# Fitting a nanobody to the helix and strands of RelE

The most distinctive residue of this site was a phenylalanine on a short helix near the target's C-terminus, surrounded in the starting model by nanobody side chains. The target was the addiction module toxin RelE from Lactobacillaceae, possibly just one domain of it. Every structure and outcome here was computed, and none has been confirmed at the bench.

Target sequence: MYAVKYEPQFKKDYKKFKKDHPELIKDFKNTVNQLVNKGKVGDGYDLHPLDKRGGNCSGHFDYHLSDGKVDVVVIYKPHKTNPIIRLVRIGNHGDLFEGKETY

Starting nanobody: QVQLVEYGGGSVQAGGYLRLSCVASGSTSSIYLTGWYRQAPGKERELVASIHSDGRTFYADSVKGRFTISRDNAKNTVYLQMNSLKPEDTAVYYCAALSVVSFSSAYWGQGTQVTVSS

This is the structural model for those sequences.
């Protein structure tokens, strides 16, 4: 079993996600259950390694809710050695650019 | 650190075309998502198009079929081909990039003006 941790920016993203897409909350919670139990999401979520073609292997992944019908992406990073997964971002492609720097 | 510079802005008549370039320098190998935003006077900026490092693209509904985003990795450049331009496309266009080093904030260019007259 994996522990799921939420980055501060993910918590902000999630508030907007709940407001914009209340119909997808169940689908998202289902993906968290898969992450807890299996450490990854299933084939129906269009899972991709982040940066694979950029030549930088950062260990992050992205997946899509709603079978891709609605633009909602989740970014997560598994810990290299511990059964820990960090949820980093959730939102549409515009939301991803609107995150805030921590000063 | 990543620096972004936009090129290719200008004035055209409605129905015309322009191609914008976003040239990235610095730690460019860590970039996973690059996007074009635009901001018209008195409006909030909006995402126009984006491209993942693996080539997946996204477009705003208002530009689908008219705009195409592409990337040349050898030149560290992302392009926005804008066809069938309309006066409502008039805005400052900004390039933005997200890096796996700084997930919560984007790098932004200074912007380039696009003006479409009827």

Numbering runs sequentially along each chain, with no antibody scheme applied. That phenylalanine was the target's Phe97, and the binder's Leu33, Tyr37, Leu47, Ser50, Ala96, Leu98 and Ala106 all lay against it. Nearby, CDR1 and CDR3 covered a greasy patch formed by the target's Leu50, Ile75 and Val88. Each step edited the working design, meaning the best binder up to that point.

## The loops around the target's helix

Step 1 changed serine 29 to threonine, phenylalanine 58 to tryptophan and serine 105 to glycine, and the result was predicted to be an inferior binder. The binder's Phe58 had rested against the target's Asp71 and His93, and its Ser105 against the target's Glu101, while Ser29 only grazed the surface. The variant could not be placed reliably. A larger ring might have crowded the site, or glycine might have loosened CDR3.

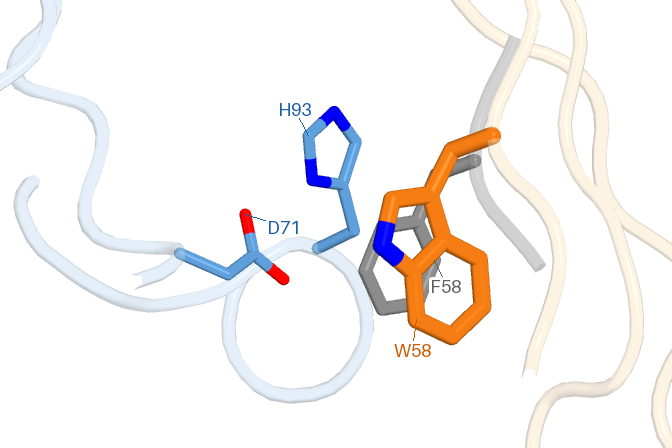
Phenylalanine 58 to tryptophan near the target's Asp71 and His93, with the old side chain gray, the new one orange and target residues blue. In every panel, a dashed line is a polar contact in that particular model; some don't hold up in repeat predictions, and the text doesn't count them.

Step 2 took tyrosine 32 to valine, leucine 98 to tyrosine and serine 105 to glutamate. Against the working design, it was predicted to be a far poorer binder. The binder's Tyr32 had covered the target's Leu50 and Ile75, and its Leu98 had met the target's Leu96 and Phe97. No dependable pose emerged. Extra bulk against the helix and a new acid beside the target's Glu101 were both plausible liabilities, though neither was isolated.

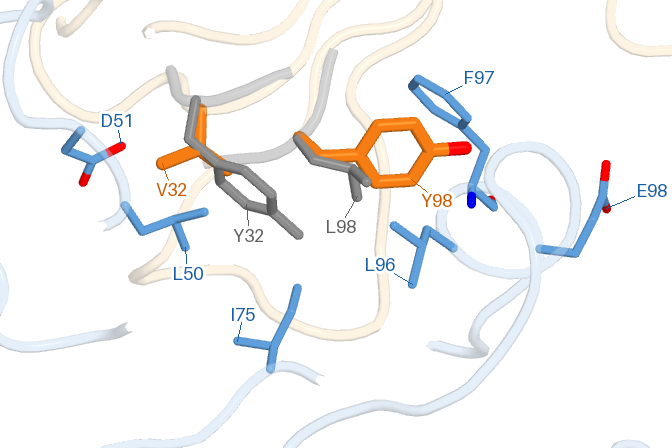
Leucine 98 to tyrosine and tyrosine 32 to valine, overlaid on the earlier pose, with the target's Leu50, Ile75, Leu96 and Phe97.

In step 3, introducing threonine 34 to methionine, phenylalanine 58 to tyrosine and serine 105 to glycine decreased the predicted affinity. The binder's Thr34 had only brushed the target's Phe97, and the variant's placement was uncertain. This step shared both Gly105 and an enlarged ring at binder position 58 with step 1, so those two suspects stayed entangled.

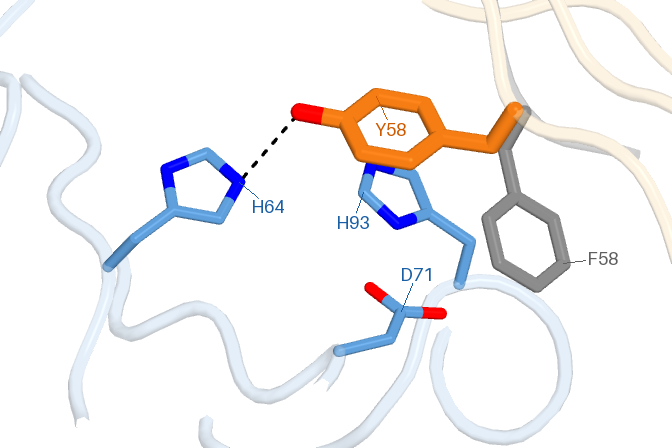
Phenylalanine 58 to tyrosine beside the target's His64, Asp71 and His93.

## CDR2 and the target's Asp62

Step 4, arginine 56 to glycine with alanine 106 to glutamine, came out as probably much looser than the working design in the prediction. The binder's Arg56 had leaned on the target's His48 and formed a salt bridge with its Asp62. Glycine could do neither, and glutamine put a longer, polar group where the binder's Ala106 had met the target's Phe97. The model found no convincing arrangement.

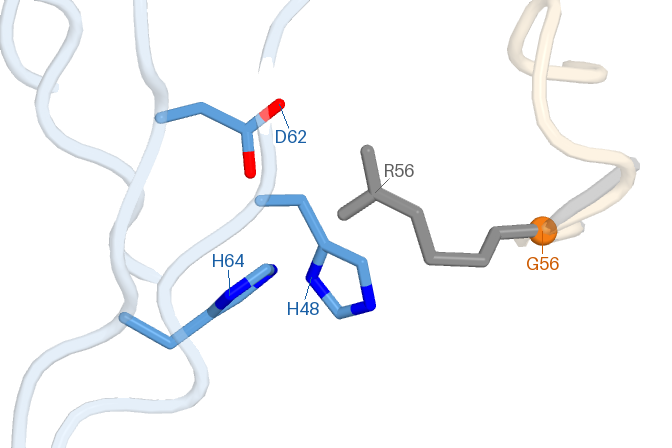
Arginine 56 to glycine, superimposed on the earlier pose, with the target's His48, Asp62 and His64.

Step 5 installed arginine 56 to histidine alone and gave a predicted inferior binder, again without a trustworthy pose. Histidine is shorter than arginine and mostly neutral, so it probably could not replace the salt bridge to the target's Asp62. Being a single edit, this was direct evidence that the arginine mattered in the model.

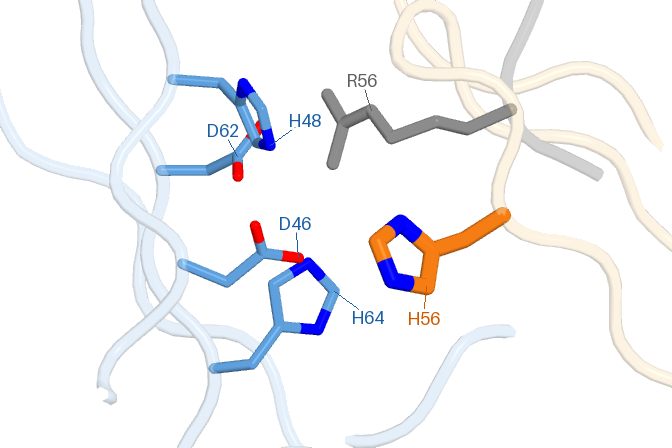
Arginine 56 to histidine among the target's Asp46, His48, Asp62 and His64.

## CDR3 along the helix and tail

In step 6, leucine 98 to isoleucine was predicted to leave binding about unchanged. Isoleucine met the target's Leu96 and Phe97 just as leucine had, suggesting that either branched shape of this size would serve. A hydrogen bond also appeared between the binder's Tyr32 and the target's Asp62, without a clear benefit. Leucine stayed.

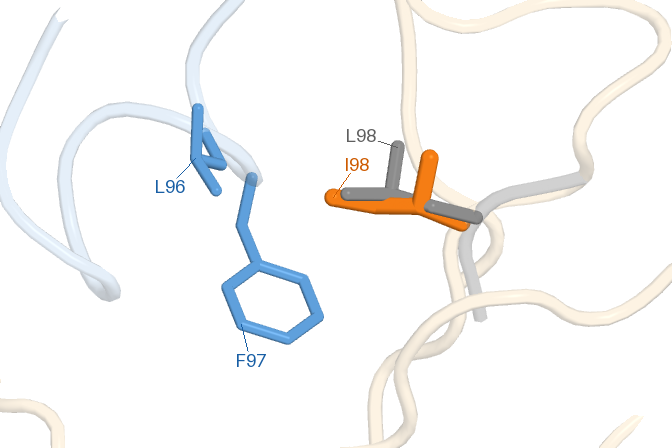
Leucine 98 to isoleucine against the target's Leu96 and Phe97.

Step 7 introduced leucine 98 to methionine and serine 105 to arginine, which lowered the computed affinity. Arginine might look like a natural partner for the target's Glu101, but the target's Arg89 and Lys100 were nearby too, and methionine is floppier than leucine. With no reliable pose, the loss could not be assigned to either edit.

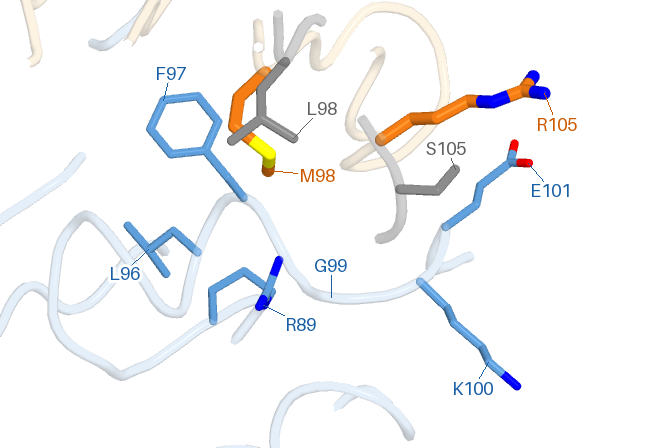
Leucine 98 to methionine and serine 105 to arginine, with the target's Arg89, Leu96, Phe97, Lys100 and Glu101.

Step 8, serine 104 to glycine, was modelled as probably looser than the working design. The binder's Ser104 had touched the target's Gln9 and made a backbone-to-backbone hydrogen bond with its Lys100. Glycine could still make that bond in principle, yet the complex became uncertain. The likely costs were the lost side-chain contact and a more flexible loop.

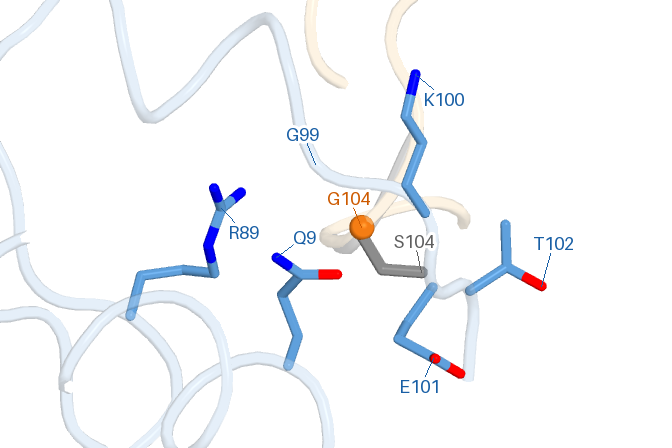
Serine 104 to glycine near the target's Gln9, Lys100 and Glu101.

## The Leu50 patch and the helix face

With tyrosine 32 to aspartate installed in step 9, the binder was predicted to be far inferior. A ring that had shielded the target's Leu50 and Ile75 became a small acid, and no credible pose remained. Burying a charge against hydrocarbon is expensive, and the target's nearby Asp51 may have added repulsion.

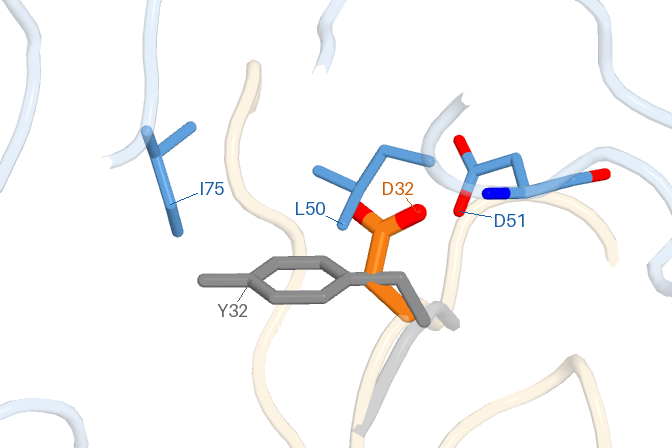
Tyrosine 32 to aspartate, laid over the earlier pose, with the target's Leu50, Asp51 and Ile75.

Step 10 paired phenylalanine 58 to glutamine with phenylalanine 103 to leucine and was predicted to make a better binder. The binder's Gln58 stayed against the target's His93 but let go of Asp71. Its Leu103 kept everything the ring had held: the target's Leu50, His60 and Val88, plus a backbone hydrogen bond to Arg89.

Elsewhere, the binder's Tyr32 bonded to the target's Asp62, Val100 reached the target's Leu50, and Ser104 met the target's Glu101. The smaller side chains may have let the loops settle closer, though neither edit could claim the credit alone. Both entered the working design.

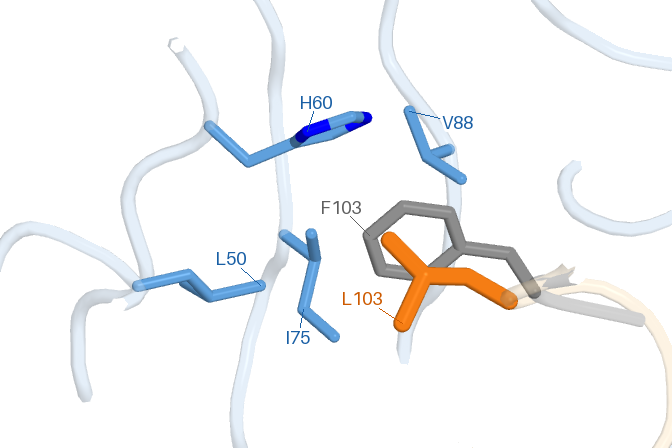
Phenylalanine 103 to leucine among the target's Leu50, His60, Ile75 and Val88.

In step 11, valine 100 to isoleucine with serine 105 to asparagine decreased the predicted affinity. The binder's Ile100 touched the target's His60 in place of Leu50 and Ser58, and Asn105 found no lasting partner. The binder's Leu103 also lost the target's Leu50 and His60, and the bond from Tyr32 to the target's Asp62 disappeared. CDR3 seemed to have shifted, and either edit could have moved it.

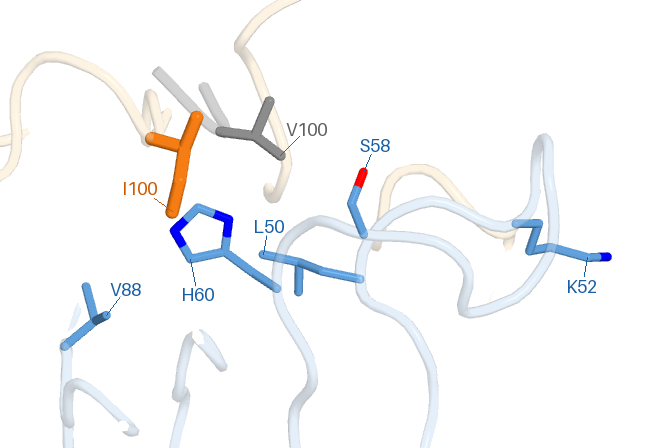
Valine 100 to isoleucine near the target's Leu50, Ser58 and His60.

Step 12, leucine 33 to isoleucine with leucine 98 to proline, was computed as probably far looser than the working design. Both leucines had pressed on the target's Phe97, and the variant had no well-defined placement. Proline removes a backbone hydrogen-bond donor and restricts the chain, so it could have distorted the base of CDR3. The altered branching at binder position 33 may also have contributed.

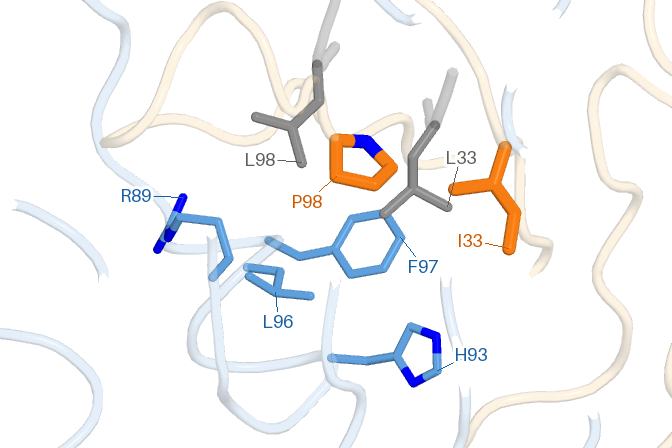
Leucine 33 to isoleucine and leucine 98 to proline, with the target's His93, Leu96 and Phe97.

Step 13 installed valine 100 to glutamate, giving a predicted inferior binder. Glutamate kept the contacts with the target's Leu50 and Ser58 and even added a hydrogen bond to that serine, while the binder's Ser50 lost touch with the target's Phe97. One new bond apparently did not repay the cost of placing a charge beside a greasy patch.

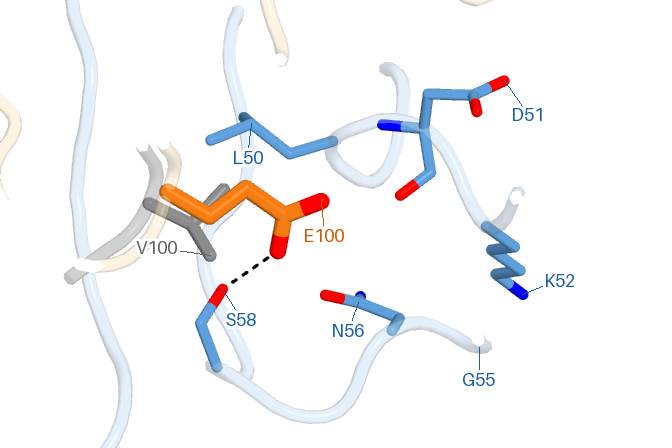
Valine 100 to glutamate beside the target's Leu50, Asp51 and Ser58.

## The rim from the tail to the Arg53 loop

In step 14, serine 104 to histidine was predicted to leave the binder about as good as before. Histidine retained the target's Gln9 and Glu101 and the backbone bond to Lys100. It also reached the target's Tyr103 and bonded to the backbone of Glu101. The contacts did not explain why these additions brought no gain, and serine stayed.

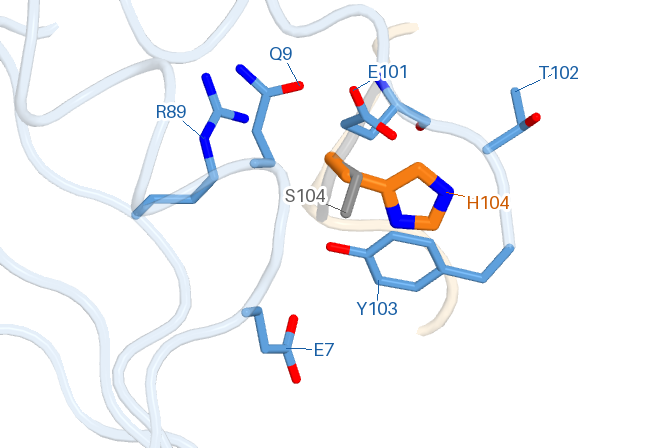
Serine 104 to histidine with the target's Gln9, Glu101 and Tyr103.

Step 15 introduced tyrosine 32 to valine, serine 102 to methionine and serine 104 to threonine, which increased the predicted affinity. The binder's Val32 kept the target's Leu50, gave up Ile75 and Asp62, and picked up Asp51. The backbones of the binder's Ser29 and Ile31 now bonded to the target's Arg53, and its Asp54 met the target's Lys52, although Val100 slipped off the target's Leu50.

The binder's Thr104 added a bond to the target's Glu101 backbone, as histidine had, while Met102 made no consistent contact. Removing the ring may have let CDR1 approach the target's loop, but no edit was isolated. All three were carried forward. Val32 had also featured in step 2, so that loss more likely reflected its companions or the earlier background.

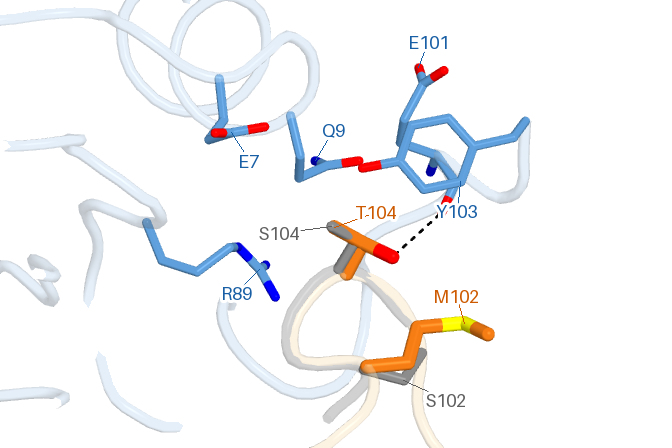
Serine 104 to threonine and serine 102 to methionine, with the target's Gln9, Arg89, Glu101 and Tyr103.

Step 16, valine 100 to isoleucine alone, was modelled as probably tighter than the working design and was kept. Isoleucine held the target's Ser58 and His60 and regained Leu50, presumably because its extra carbon spanned the gap. The binder's Gln58 also gained a hydrogen bond to the target's His93. The same edit had been part of a predicted loss in step 11, which pointed to Asn105 or to the different surroundings there.

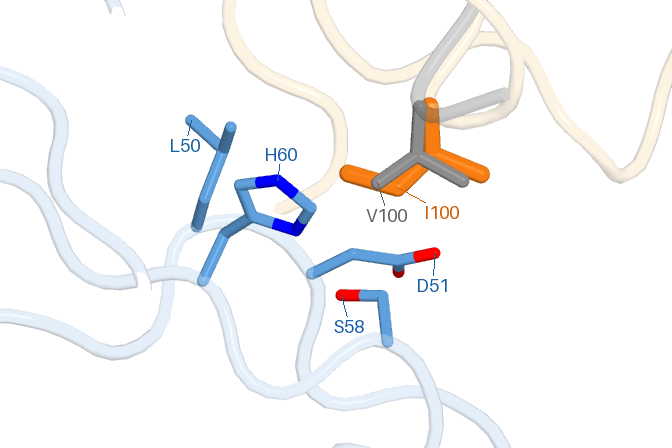
Valine 100 to isoleucine against the target's Leu50, Ser58 and His60.

Step 17 installed serine 29 to aspartate, leucine 33 to valine and arginine 56 to asparagine, and the binder was predicted to be far inferior. No reliable pose survived. Asparagine could not supply the salt bridge to the target's Asp62, consistent with the earlier replacements, and valine shortened a side chain that had covered the target's His93, Leu96 and Phe97. The binder's Ser29 had bonded through its backbone, so the aspartate's role was unclear.

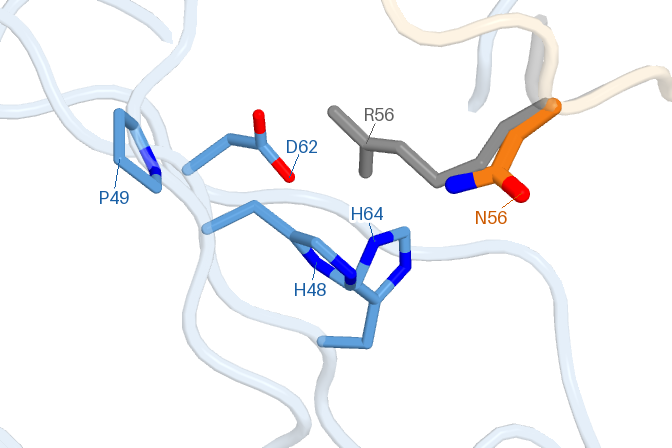
Arginine 56 to asparagine, placed on the earlier pose, with the target's His48, Asp62 and His64.

In step 18, serine 53 to threonine with leucine 103 to methionine was predicted to leave a poorer binder. The binder's Thr53 bonded to the target's Asp51 and touched its Arg53, while Met103 traded the target's His60 for Ile75. However, the binder's Ile100 lost the target's Leu50, and Thr104 lost its bond to the target's Glu101 backbone. The binder's Arg71 also came close to the target's Arg53. That repulsion and the disturbed CDR3 plausibly outweighed the new contacts.

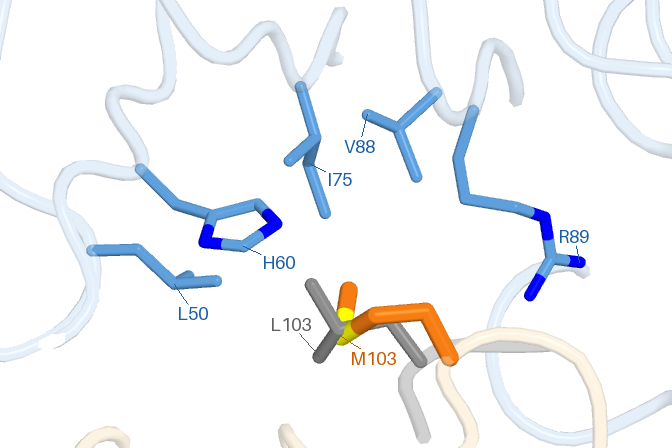
Leucine 103 to methionine among the target's Leu50, His60, Ile75 and Val88.

## What RelE wants from a binder

The best design was the one from step 16, carrying Val32, Gln58, Ile100, Met102, Leu103 and Thr104. It was predicted to bind far better than the starting nanobody, with a confidently modelled interface.

Final nanobody: QVQLVEYGGGSVQAGGYLRLSCVASGSTSSIVLTGWYRQAPGKERELVASIHSDGRTQYADSVKGRFTISRDNAKNTVYLQMNSLKPEDTAVYYCAALSIVMLTSAYWGQGTQVTVSS

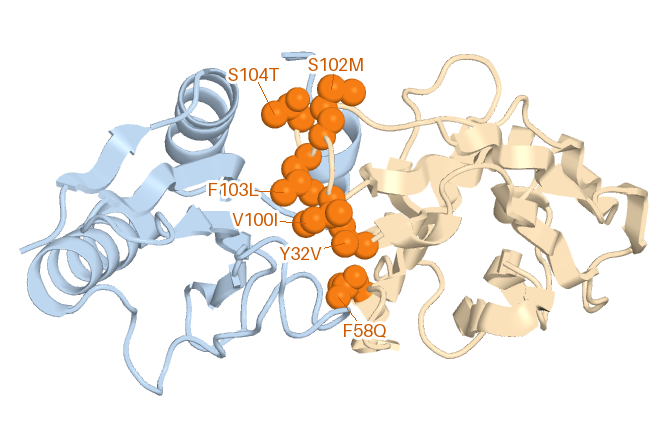
The whole final complex, with the target pale blue, the binder pale orange and the side chains that differ from the start as orange spheres.

The predictions favored a largely hydrophobic cradle around the target's Phe97, including the binder's Leu33, Tyr37, Leu47 and Ala106, with leucine or isoleucine at 98. Over the target's Leu50 patch they favored branched aliphatic side chains: the binder's Val32, Ile100 and Leu103.

Around those cores, the favored design paired the binder's Arg56 with the target's Asp62 and its Gln58 with the target's His93. It also kept an untested salt bridge from the binder's Arg45 to the target's Glu98. Binder position 104 accepted serine, histidine or threonine, each preserving the backbone bond to the target's Lys100.

The predictions argued against acids at binder positions 32 and 100, glycine at 104, and replacing Arg56. Larger rings at 58, proline or tyrosine at 98, and changes to Leu33 or Ser105 also accompanied predicted losses, but only in combination with other edits, so those warnings were less certain.